Antibody Fv variants against an Enterobacter cloacae tetratricopeptide repeat protein

The target is a tetratricopeptide repeat protein from Enterobacter cloacae, or possibly one domain of it. Its site spans several helices and their connecting loops, mixing acidic, basic and aromatic side chains. Every structure and binding outcome here is a computational prediction, not a measurement.

Target sequence: MRLLFFLFIISATSCVSQPTNIDLATETNADDLYTIANMYSSGFGAPKDIGTAFKLYEKAARLGNVDAQLAVGDFYYDGTEVQRSYSKARYWYEKSARGGNAISQSNLGYMYLNGEGVSVDNKPARFWFELAVKQGDPAAECFFGV

Starting Fv: VH: EVQLVESGGGLVQPGGSLRLSCAASGFFLRHYSIHWVRQAPGKGLEWVGWIRVRYGTTDYADSVKGRFTISADTSKNTAYLQMNSLRAEDTAVYYCARRRFSLGYWGQGTLVTVSS VL: DIQMTQSPSSLSASVGDRVTITCRASQDIDKELAWYQQKPGKAPKLLIYSAKKLQSGVPSRFSGSGSGTDFTLTISSLQPEDFATYYCQQDLNSRLTFGQGTKVEIK

Here is the predicted structure of the unmutated complex.
Amino acid sequence: MRLLFFLFIISATSCVSQPTNIDLATETNADDLYTIANMYSSGFGAPKDIGTAFKLYEKAARLGNVDAQLAVGDFYYDGTEVQRSYSKARYWYEKSARGGNAISQSNLGYMYLNGEGVSVDNKPARFWFELAVKQGDPAAECFFGV
Amino acid sequence: EVQLVESGGGLVQPGGSLRLSCAASGFFLRHYSIHWVRQAPGKGLEWVGWIRVRYGTTDYADSVKGRFTISADTSKNTAYLQMNSLRAEDTAVYYCARRRFSLGYWGQGTLVTVSS
Amino acid sequence: DIQMTQSPSSLSASVGDRVTITCRASQDIDKELAWYQQKPGKAPKLLIYSAKKLQSGVPSRFSGSGSGTDFTLTISSLQPEDFATYYCQQDLNSRLTFGQGTKVEIK
């Protein structure tokens, strides 16, 4: 069990405390980095700090965490902590989609359908939506079925 | 069909609190960002704040920071705007909107009146 | 935050007129600019996104142009249903900001 999980039990019954026992600069476990990023993003288990959350998501994404790759894509799509860049959002969504993330597959399909960061191209749009549908993503079923 | 429906507006005294709801249908709130935008009577549009629901990422306009809190409950597919320490200048119609490219889907709004 | 300045604040026009509304950003926002139409008692309606891309269902008499700091919304031949207030909004980041609005009134 990660140290942060035990700190969560304390935080859930009282005010949020900082995860002071973890050296974030040396952490190399992608899934643990993703979990810590979620704590900073939400403010549960750590003080809310979106800048720190983004840096941790980015590190987790580079280390191959598929959900963090989706998150970094969303930051570029929204223009949060970075200027909006559809090309960078598409890059990270594609990494995440190839890793099997159904939401990223749907997002990437939508980007091809609407020309977000790429030229409109229904062939890759259909390809990515079909993968997401196989995983039961309702958003992909809605777009594909139309 | 994509829909957003705000509720919870009403009359409240200065210093009071109110919670607005933004019920979403036709899409999963967890996959999107929701923005709150308000419009005082006879005035323009003012951005209030936003949430990326999956991550709980929020930010707020300086005029409401520290007094307003945006949250979401994915099990109810609903976002919330908790408004505390309300002031007369918070009187407005409050809209929630979904951002994809831009704010393409808006609710019809709910009126909040802060008056003694 | 990025400030958006619209011009004019209001204008009077007749059906059939060409109407031009301008919007200036306080910094370079590339093409990350949206235009909205709002009628009294209604929610805003997205017209244009990414400076010049027309939202589905919006009539082709609406067009957008510009990049960087200076943007224009054009209505090529004003129709009775176009009398409304128009807002620009920067989309560069998640801290969205709106212009003050331009009210288009019947002459």
């Amino acid at each position: 069990m990660r140290l942060l999980f035990f700190l969560f039990i304390i935080s859930a019954t009282s005010c949020v405390s900082q995860p002071t026992n973890i050296d974030l600069a040396t952490e190399t476990n992608a899934d643990d980095l993703y979990t810590i990023a979620n704590m900073y993003s939400s403010g549960f288990g750590a003080p809310k700090d979106i800048g720190t959350a983004f840096k941790l998501y980015e590190k987790a994404a580079r280390l191959g965490n598929v959900d963090a790759q989706l998150a970094v894509g969303d930051f570029y799509y929204d223009g949060t902590e970075v200027q909006r860049s559809y090309s960078k959002a598409r890059y990270w969504y594609e990494k995440s989609a190839r890793g099997g993330n159904a939401i990223s597959q749907s997002n990437l399909g939508y980007m091809y359908l609407n020309g977000e960061g790429v030229s409109v191209d229904n062939k890759p749009a259909r390809f990515w939506f079909e993968l997401a549908v196989k995983q039961g993503d309702p958003a992909a079923e809605c777009f594909f079925g139309v | 069909e994509v829909q957003l429906v705000e509720s919870g507006g009403g009359l409240v005294q200065p210093g009071g609190s109110l919670r607005l709801s933004c019920a979403a249908s036709g899409f999963f709130l967890r996959h999107y960002s929701i923005h709150w935008v308000r419009q005082a009577p006879g005035k323009g549009l003012e951005w209030v704040g936003w949430i990326r629901v999956r991550y709980g990422t929020t930010d707020y306009a300086d005029s409401v920071k520290g007094r307003f809190t945006i949250s979401a409950d994915t099990s109810k597919n609903t976002a919330y705007l908790q408004m505390n320490s309300l002031r007369a200048e918070d009187t407005a119609v409050y809209y929630c909107a979904r951002r994809r490219f831009s704010l393409g889907y808006w609710g019809q709004g709910t009126l909040v009146t802060v008056s003694s | 935050d990025i400030q958006m300045t619209q011009s004019p604040s209001s204008l009077s026009a007749s059906v059939g007129d060409r109407v031009t509304i301008t919007c200036r950003a306080s910094q370079d926002i590339d093409k990350e600019l949206a235009w909205y139409q709002q009628k009294p008692g209604k929610a805003p309606k997205l017209l244009i996104y990414s400076a010049k891309k027309l939202q589905s269902g919006v009539p082709s008499r609406f067009s957008g142009s510009g990049s960087g700091t200076d943007f224009t919304l054009t209505i090529s031949s004003l129709q009775p249903e176009d009398f409304a207030t128009y807002y620009c909004q920067q989309d560069l980041n998640s801290r969205l900001t709106f212009g003050q609005g331009t009210k288009v009134e019947i002459k």

Numbering is sequential along each chain. Binder residues carry HC (heavy chain) or LC (light chain), and unlabelled residues belong to the target. The starting design is the first lead.

The first swap is LC p.Asn93Thr in CDR-L3, where the asparagine rests against Gly79. This variant is predicted to be the stronger binder and becomes the current lead. The threonine only grazes Asp78 and Gly79, so contacts do not explain the gain.

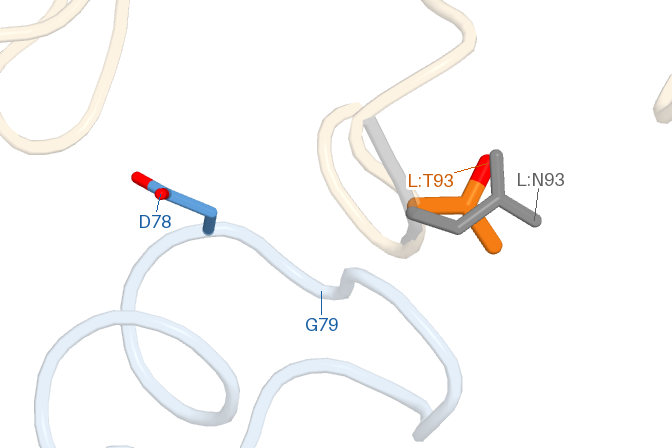
LC p.Asn93Thr near Asp78 and Gly79, with the old side chain gray, the new one orange and target residues blue. The close-ups each come from a single predicted structure, whose polar contacts are dashed; some don't hold up in repeat predictions, and the text doesn't count them.

HC p.Arg99Ala and HC p.Phe101Lys both alter CDR-H3. The arginine hydrogen-bonds to the Asp78 backbone, close to the like-charged Arg84. The phenylalanine bonds to Arg84 through its backbone and packs against Tyr86, Asn114 and Glu116. Predicted binding trails the current lead by far. No reliable pose emerges, and either swap could be responsible.

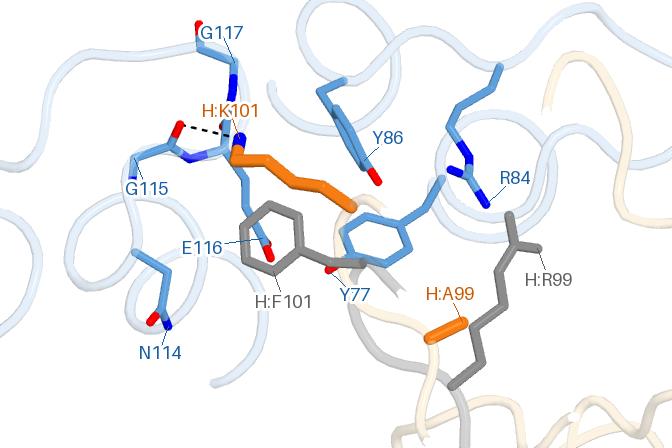
HC p.Arg99Ala and HC p.Phe101Lys with Tyr77, Arg84, Tyr86 and Glu116.

Next come HC p.Arg54Ile and LC p.Ser94Asn. The CDR-H2 arginine touches Leu70 and forms a salt bridge with Asp74, while the CDR-L3 serine bonds to Thr80 and pairs backbones with Asp78 and Gly79. The swaps render the binder far less potent in the prediction. The pose is uncertain, leaving lost charge pairing and crowding at the loop as possible causes.

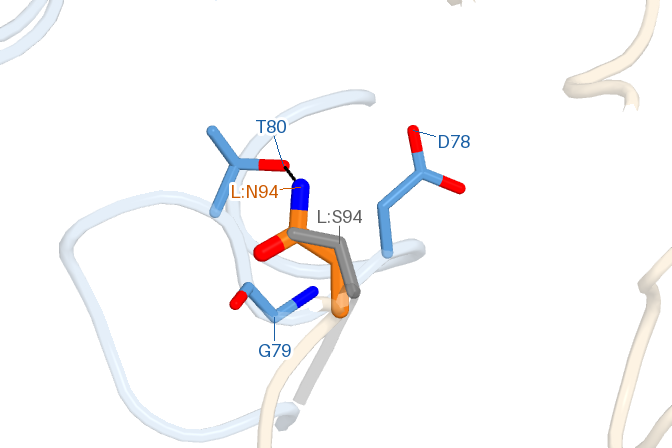
LC p.Ser94Asn beside Asp78, Gly79 and Thr80.

HC p.Ser33Gly changes a CDR-H1 residue that brushes Asp78, and HC p.Arg99His replaces the arginine bonded to that residue's backbone. The variant is modelled as a much weaker binder. The glycine makes no stable contact, and the histidine only skims Tyr77, Arg84 and Tyr86. The pose shifts, and Arg84 loses its bonds to HC Phe101 and LC Glu32. Histidine may be too short to anchor the loop.

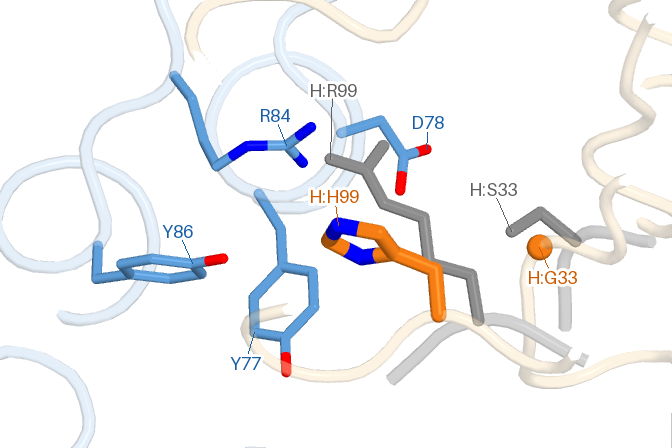
HC p.Ser33Gly and HC p.Arg99His with Tyr77, Asp78, Arg84 and Tyr86.

HC p.Ser33His, at the same spot by Asp78, is paired with HC p.Thr57Ile, whose CDR-H2 threonine bonds to Ser41 and touches Ile50. Computed binding falls behind the current lead. The isoleucine meets Ser41, Ile50 and Phe75. The histidine presses on Asp78, while HC Trp50 loses that contact and CDR-H2 loses backbone bonds to Ser41 and Lys48. The added bulk may displace its neighbours.

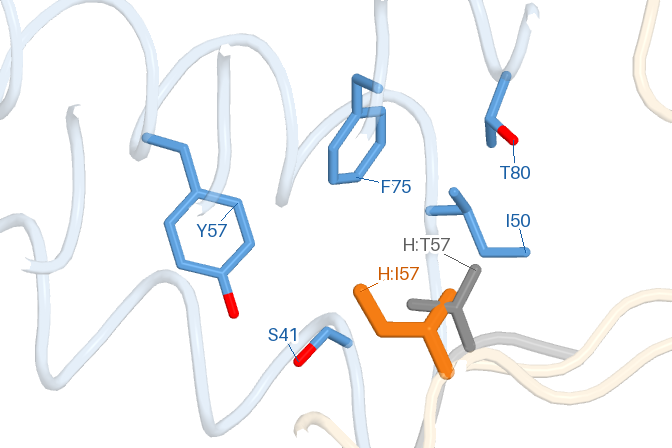
HC p.Thr57Ile among Ser41, Ile50 and Phe75.

HC p.Thr57Ile is tried again, now with HC p.Arg100Trp, whose CDR-H3 arginine lies against Tyr110. The pair makes the binder more potent in the model, and both swaps enter the current lead. The isoleucine trades a hydrogen bond for hydrophobic packing on Ile50 and Phe75, and the tryptophan covers Tyr77, Asn107 and Tyr110. Either could help, and the result casts suspicion on HC His33 in the previous variant.

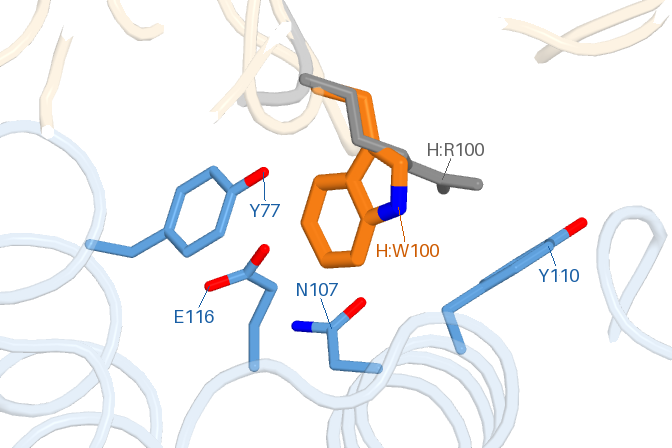
HC p.Arg100Trp with Tyr77, Asn107 and Tyr110.

HC p.Ser33Thr enlarges the serine near Asp78, alongside HC p.Tyr55Lys. This CDR-H2 tyrosine packs against Ala71 and Asp74, bonds to Asp74, and makes backbone bonds to Ser41 and Ser42. The variant is expected to be far weaker. It has no trustworthy pose, though a flexible, charged lysine seems a poor substitute for a ring seated between helices.

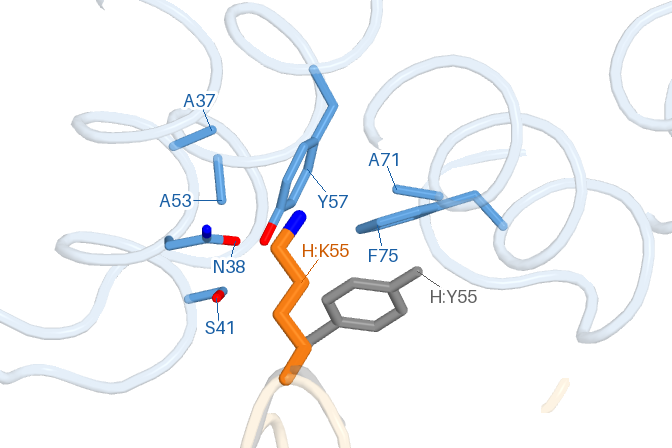
HC p.Tyr55Lys laid onto the earlier design's pose, near Ser41, Tyr57, Ala71 and Phe75.

The following swaps are HC p.Gly56Phe and LC p.Ser94Ala. The CDR-H2 glycine bonds to Lys48 through its backbone, and the serine holds Asp78, Gly79 and Thr80. Predicted binding surpasses the current lead, and both swaps are kept. The phenylalanine retains the Lys48 bond and adds packing on Ser42. The alanine gives up the Thr80 bond but preserves the backbone pairing, which suggests the hydroxyl is dispensable.

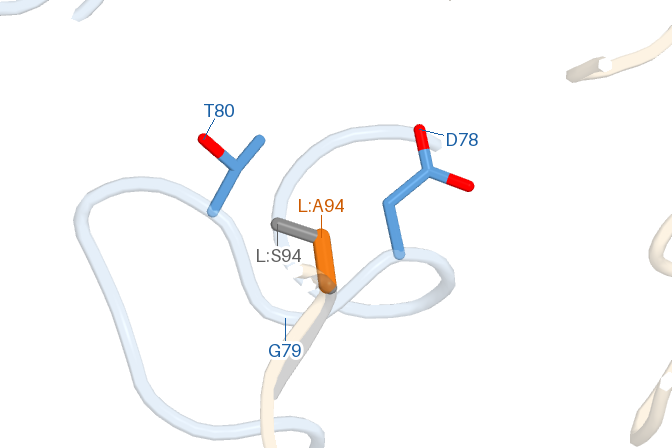
LC p.Ser94Ala beside Asp78, Gly79 and Thr80.

HC p.Tyr55Gln comes with HC p.Arg99Tyr. In the current lead, the tyrosine contacts Tyr57, Ala71 and Asp74 and bonds to Ser41 and the Ala71 backbone, while the arginine holds the Asp78 backbone. The swaps leave the binder far less potent by prediction. The glutamine keeps only Ser41 and Tyr57. The new tyrosine bonds to Arg84 and Tyr86 instead of Asp78, and Arg84 loses HC Phe101 and LC Glu32. The new bonds apparently cannot replace the old network.

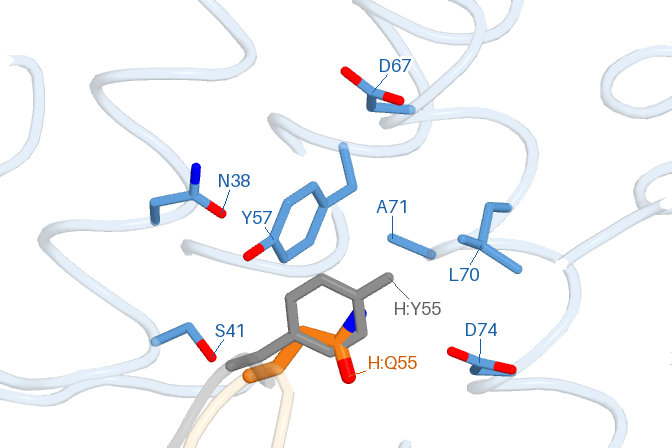
HC p.Tyr55Gln with Ser41, Tyr57, Ala71 and Asp74.

LC p.Tyr49Val replaces a framework residue bonded to Asn114, and LC p.Lys53Thr replaces a CDR-L2 residue that bonds to the Asn114 backbone and pairs with Glu116. This variant is the weaker binder in the model. Neither shorter side chain keeps a lasting contact, and LC Ser50 loses its bond to Glu116. Releasing this polar edge probably accounts for the drop.

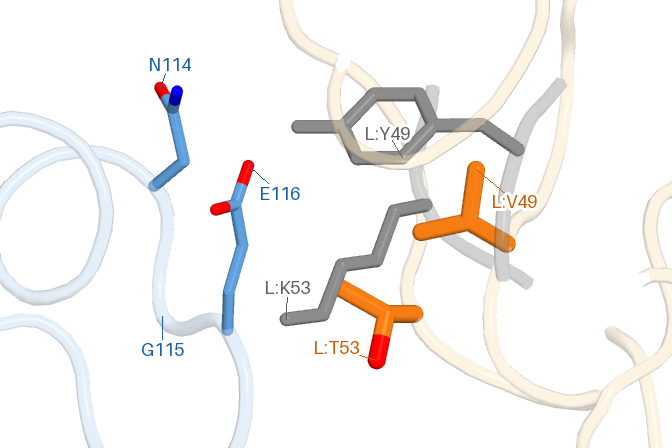
LC p.Tyr49Val and LC p.Lys53Thr facing Asn114, Gly115 and Glu116.

HC p.Arg52Asn is combined with LC p.Leu92Ile. The CDR-H2 arginine forms salt bridges with Asp74 and Asp78, and the CDR-L3 leucine packs against Gln83 and pairs backbones with Arg84. Computed binding lags far behind the current lead. The isoleucine reproduces the leucine's contacts, but the asparagine offers only a hydrogen bond to Asp74. The missing positive charge is the likelier cause.

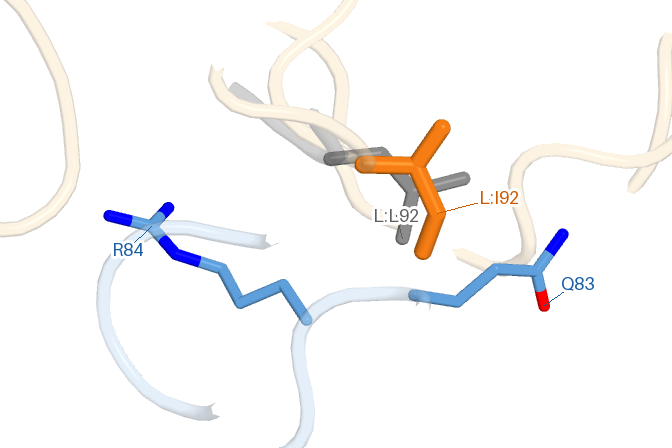
LC p.Leu92Ile against Gln83 and Arg84.

HC p.Arg52Ser changes the same bridging arginine, while HC p.Phe56Gly reverts the residue touching Ser42 and Lys48. Together they sharply lower predicted potency. The serine has no consistent target contact, and the glycine hardly reaches Ser41, Ser42 or Lys48. Earlier leads carry that glycine, so the abandoned aspartates probably matter more.

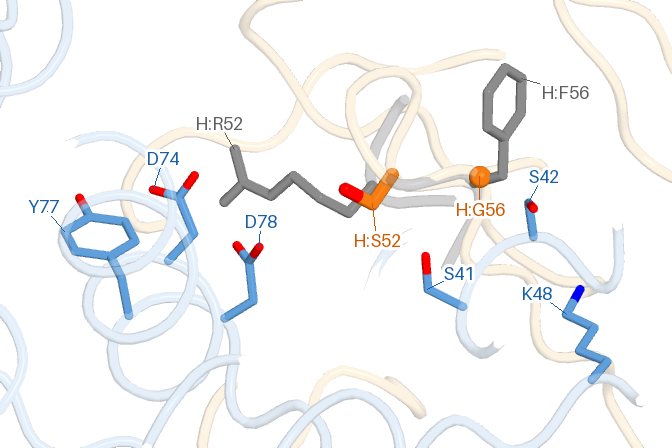
HC p.Arg52Ser and HC p.Phe56Gly with Ser42, Lys48, Asp74 and Asp78.

HC p.Tyr55Phe removes the hydroxyl from the ring bonded to the Ala71 backbone, and LC p.Tyr49Lys replaces the partner of Asn114. The variant is predicted to bind much more weakly. The phenylalanine packs among Tyr34, Tyr57, Leu70 and Ala71 without the Ala71 bond. The lysine scarcely meets Asn114 or Glu116, and HC Phe101 loses packing on Tyr77 and Asn114. Either lost hydrogen bond could contribute.

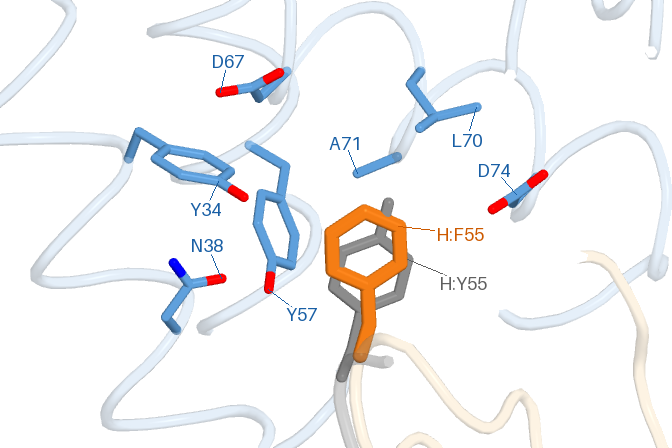
HC p.Tyr55Phe among Tyr34, Tyr57, Leu70 and Ala71.

HC p.Arg99Glu reverses the charge between Asp78 and Arg84, and HC p.Trp100Arg reverts the ring covering Tyr77, Asn107 and Tyr110. Modelled binding falls far short of the current lead. The restored arginine bonds to Tyr110 and Asn114. The glutamate gains a salt bridge with Arg84 but sits near the negative Asp78, and HC Phe101 loses its backbone bonds to Tyr77 and Arg84. Repulsion and a disturbed loop plausibly outweigh the new bridge.

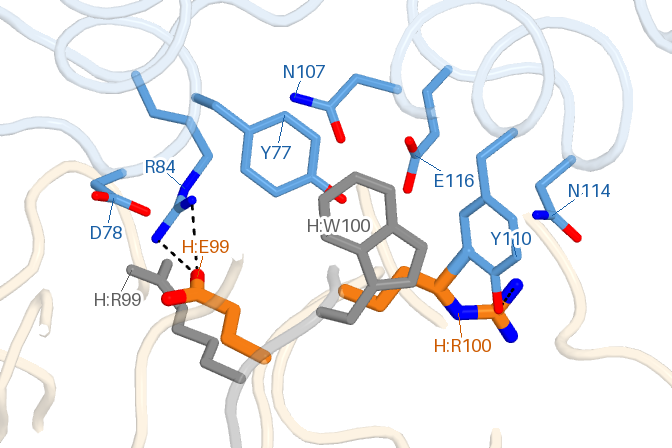
HC p.Arg99Glu and HC p.Trp100Arg with Tyr77, Asp78, Arg84 and Tyr110.

HC p.Trp100Arg returns with HC p.Phe101Ala. Beside the tryptophan's patch, the phenylalanine packs against Tyr77, Tyr86, Asn114 and Glu116 and makes backbone bonds to Tyr77 and Arg84. The swaps raise predicted potency, and both join the current lead. The alanine keeps those backbone bonds, while the arginine touches Tyr110 and adds its own backbone bond to Arg84, although LC bonds to Asn114 and Glu116 disappear. Backbone placement seems to count for more here than aromatic bulk, and HC Glu99 now looks like the previous variant's problem.

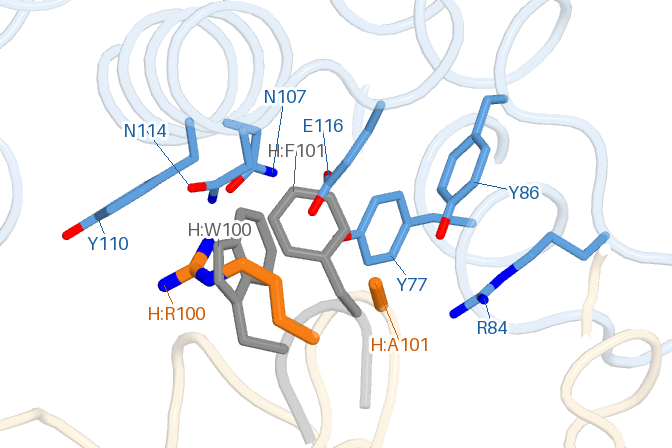
HC p.Trp100Arg and HC p.Phe101Ala with Tyr77, Arg84, Tyr86 and Tyr110.

HC p.Arg52Thr replaces the partner of Asp74 and Asp78, and HC p.Arg100His replaces the residue contacting Arg84 and Tyr110. The variant is computed to be a far weaker binder. The histidine packs against Tyr77 and Tyr110 without the Arg84 bond, the threonine holds nothing steadily, and HC Trp50 leaves Asp78. As with the other replacements of HC Arg52, lost salt bridges are the likely reason.

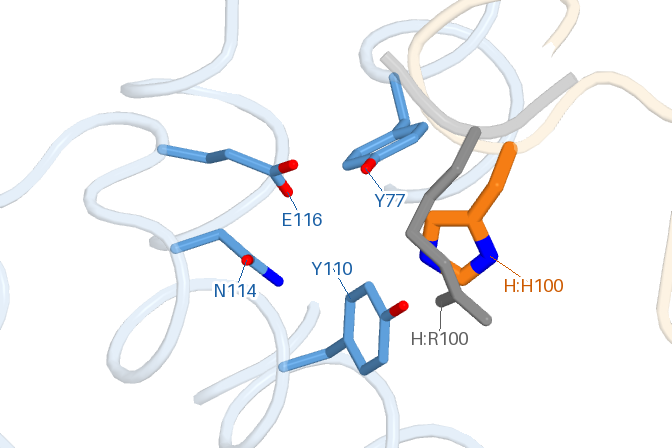
HC p.Arg100His with Tyr77 and Tyr110.

HC p.Arg99Leu alone replaces the arginine bonded to the Asp78 backbone near Arg84. Predicted binding trails the current lead by a wide margin. The leucine packs against Tyr77 but cannot donate a side-chain hydrogen bond, and HC Arg100 loses its backbone bond to Arg84. This isolates the importance of HC Arg99, which probably positions the whole loop.

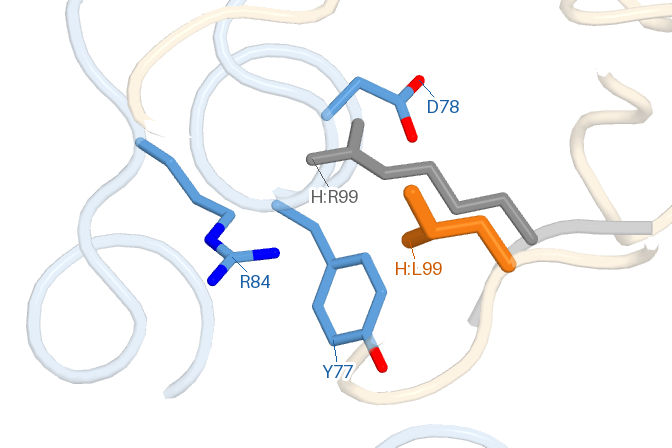
HC p.Arg99Leu with Tyr77, Asp78 and Arg84.

The best design overall carries HC p.Gly56Phe, HC p.Thr57Ile, HC p.Phe101Ala, LC p.Asn93Thr and LC p.Ser94Ala, with HC Arg100 restored. It is predicted to bind far better than the start, with a confidently modelled interface.

Final Fv: VH: EVQLVESGGGLVQPGGSLRLSCAASGFFLRHYSIHWVRQAPGKGLEWVGWIRVRYFITDYADSVKGRFTISADTSKNTAYLQMNSLRAEDTAVYYCARRRASLGYWGQGTLVTVSS VL: DIQMTQSPSSLSASVGDRVTITCRASQDIDKELAWYQQKPGKAPKLLIYSAKKLQSGVPSRFSGSGSGTDFTLTISSLQPEDFATYYCQQDLTARLTFGQGTKVEIK

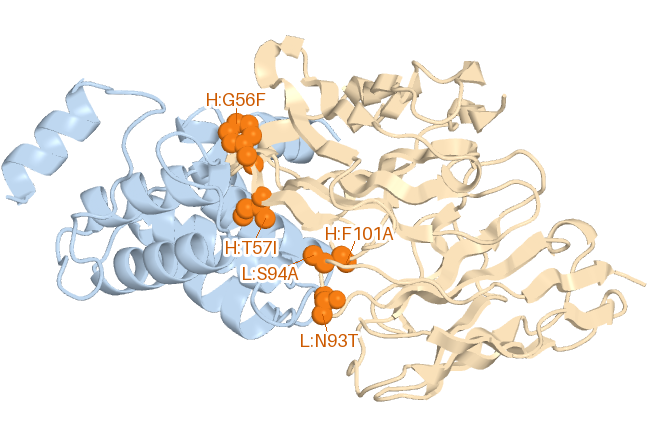
The final complex, with the target pale blue, the binder pale orange and side chains that differ from the start as orange spheres.

The predictions favor long, positive side chains at the acidic centre: HC Arg52 bridging Asp74 and Asp78, and HC Arg99 holding the Asp78 backbone despite nearby Arg84. They favor backbone bonds to the stretch from Tyr77 to Arg84, made by HC Arg100, HC Ala101, LC Leu92 and LC Ala94, with LC Glu32 countering the charge of Arg84. Alanine suffices at HC 101 and LC 94, and threonine is preferred at LC 93. The best designs keep HC Tyr55 against Ala71 and Asp74, with hydrophobic HC Phe56 on Ser42 and HC Ile57 on Ile50 and Phe75.

The predictions argue most clearly against replacing HC Arg99, followed by HC Arg52 and HC Tyr55. With less certainty, since the swaps come in pairs, they also discourage changing HC Ser33 or HC Arg54, or shortening LC Tyr49 and LC Lys53.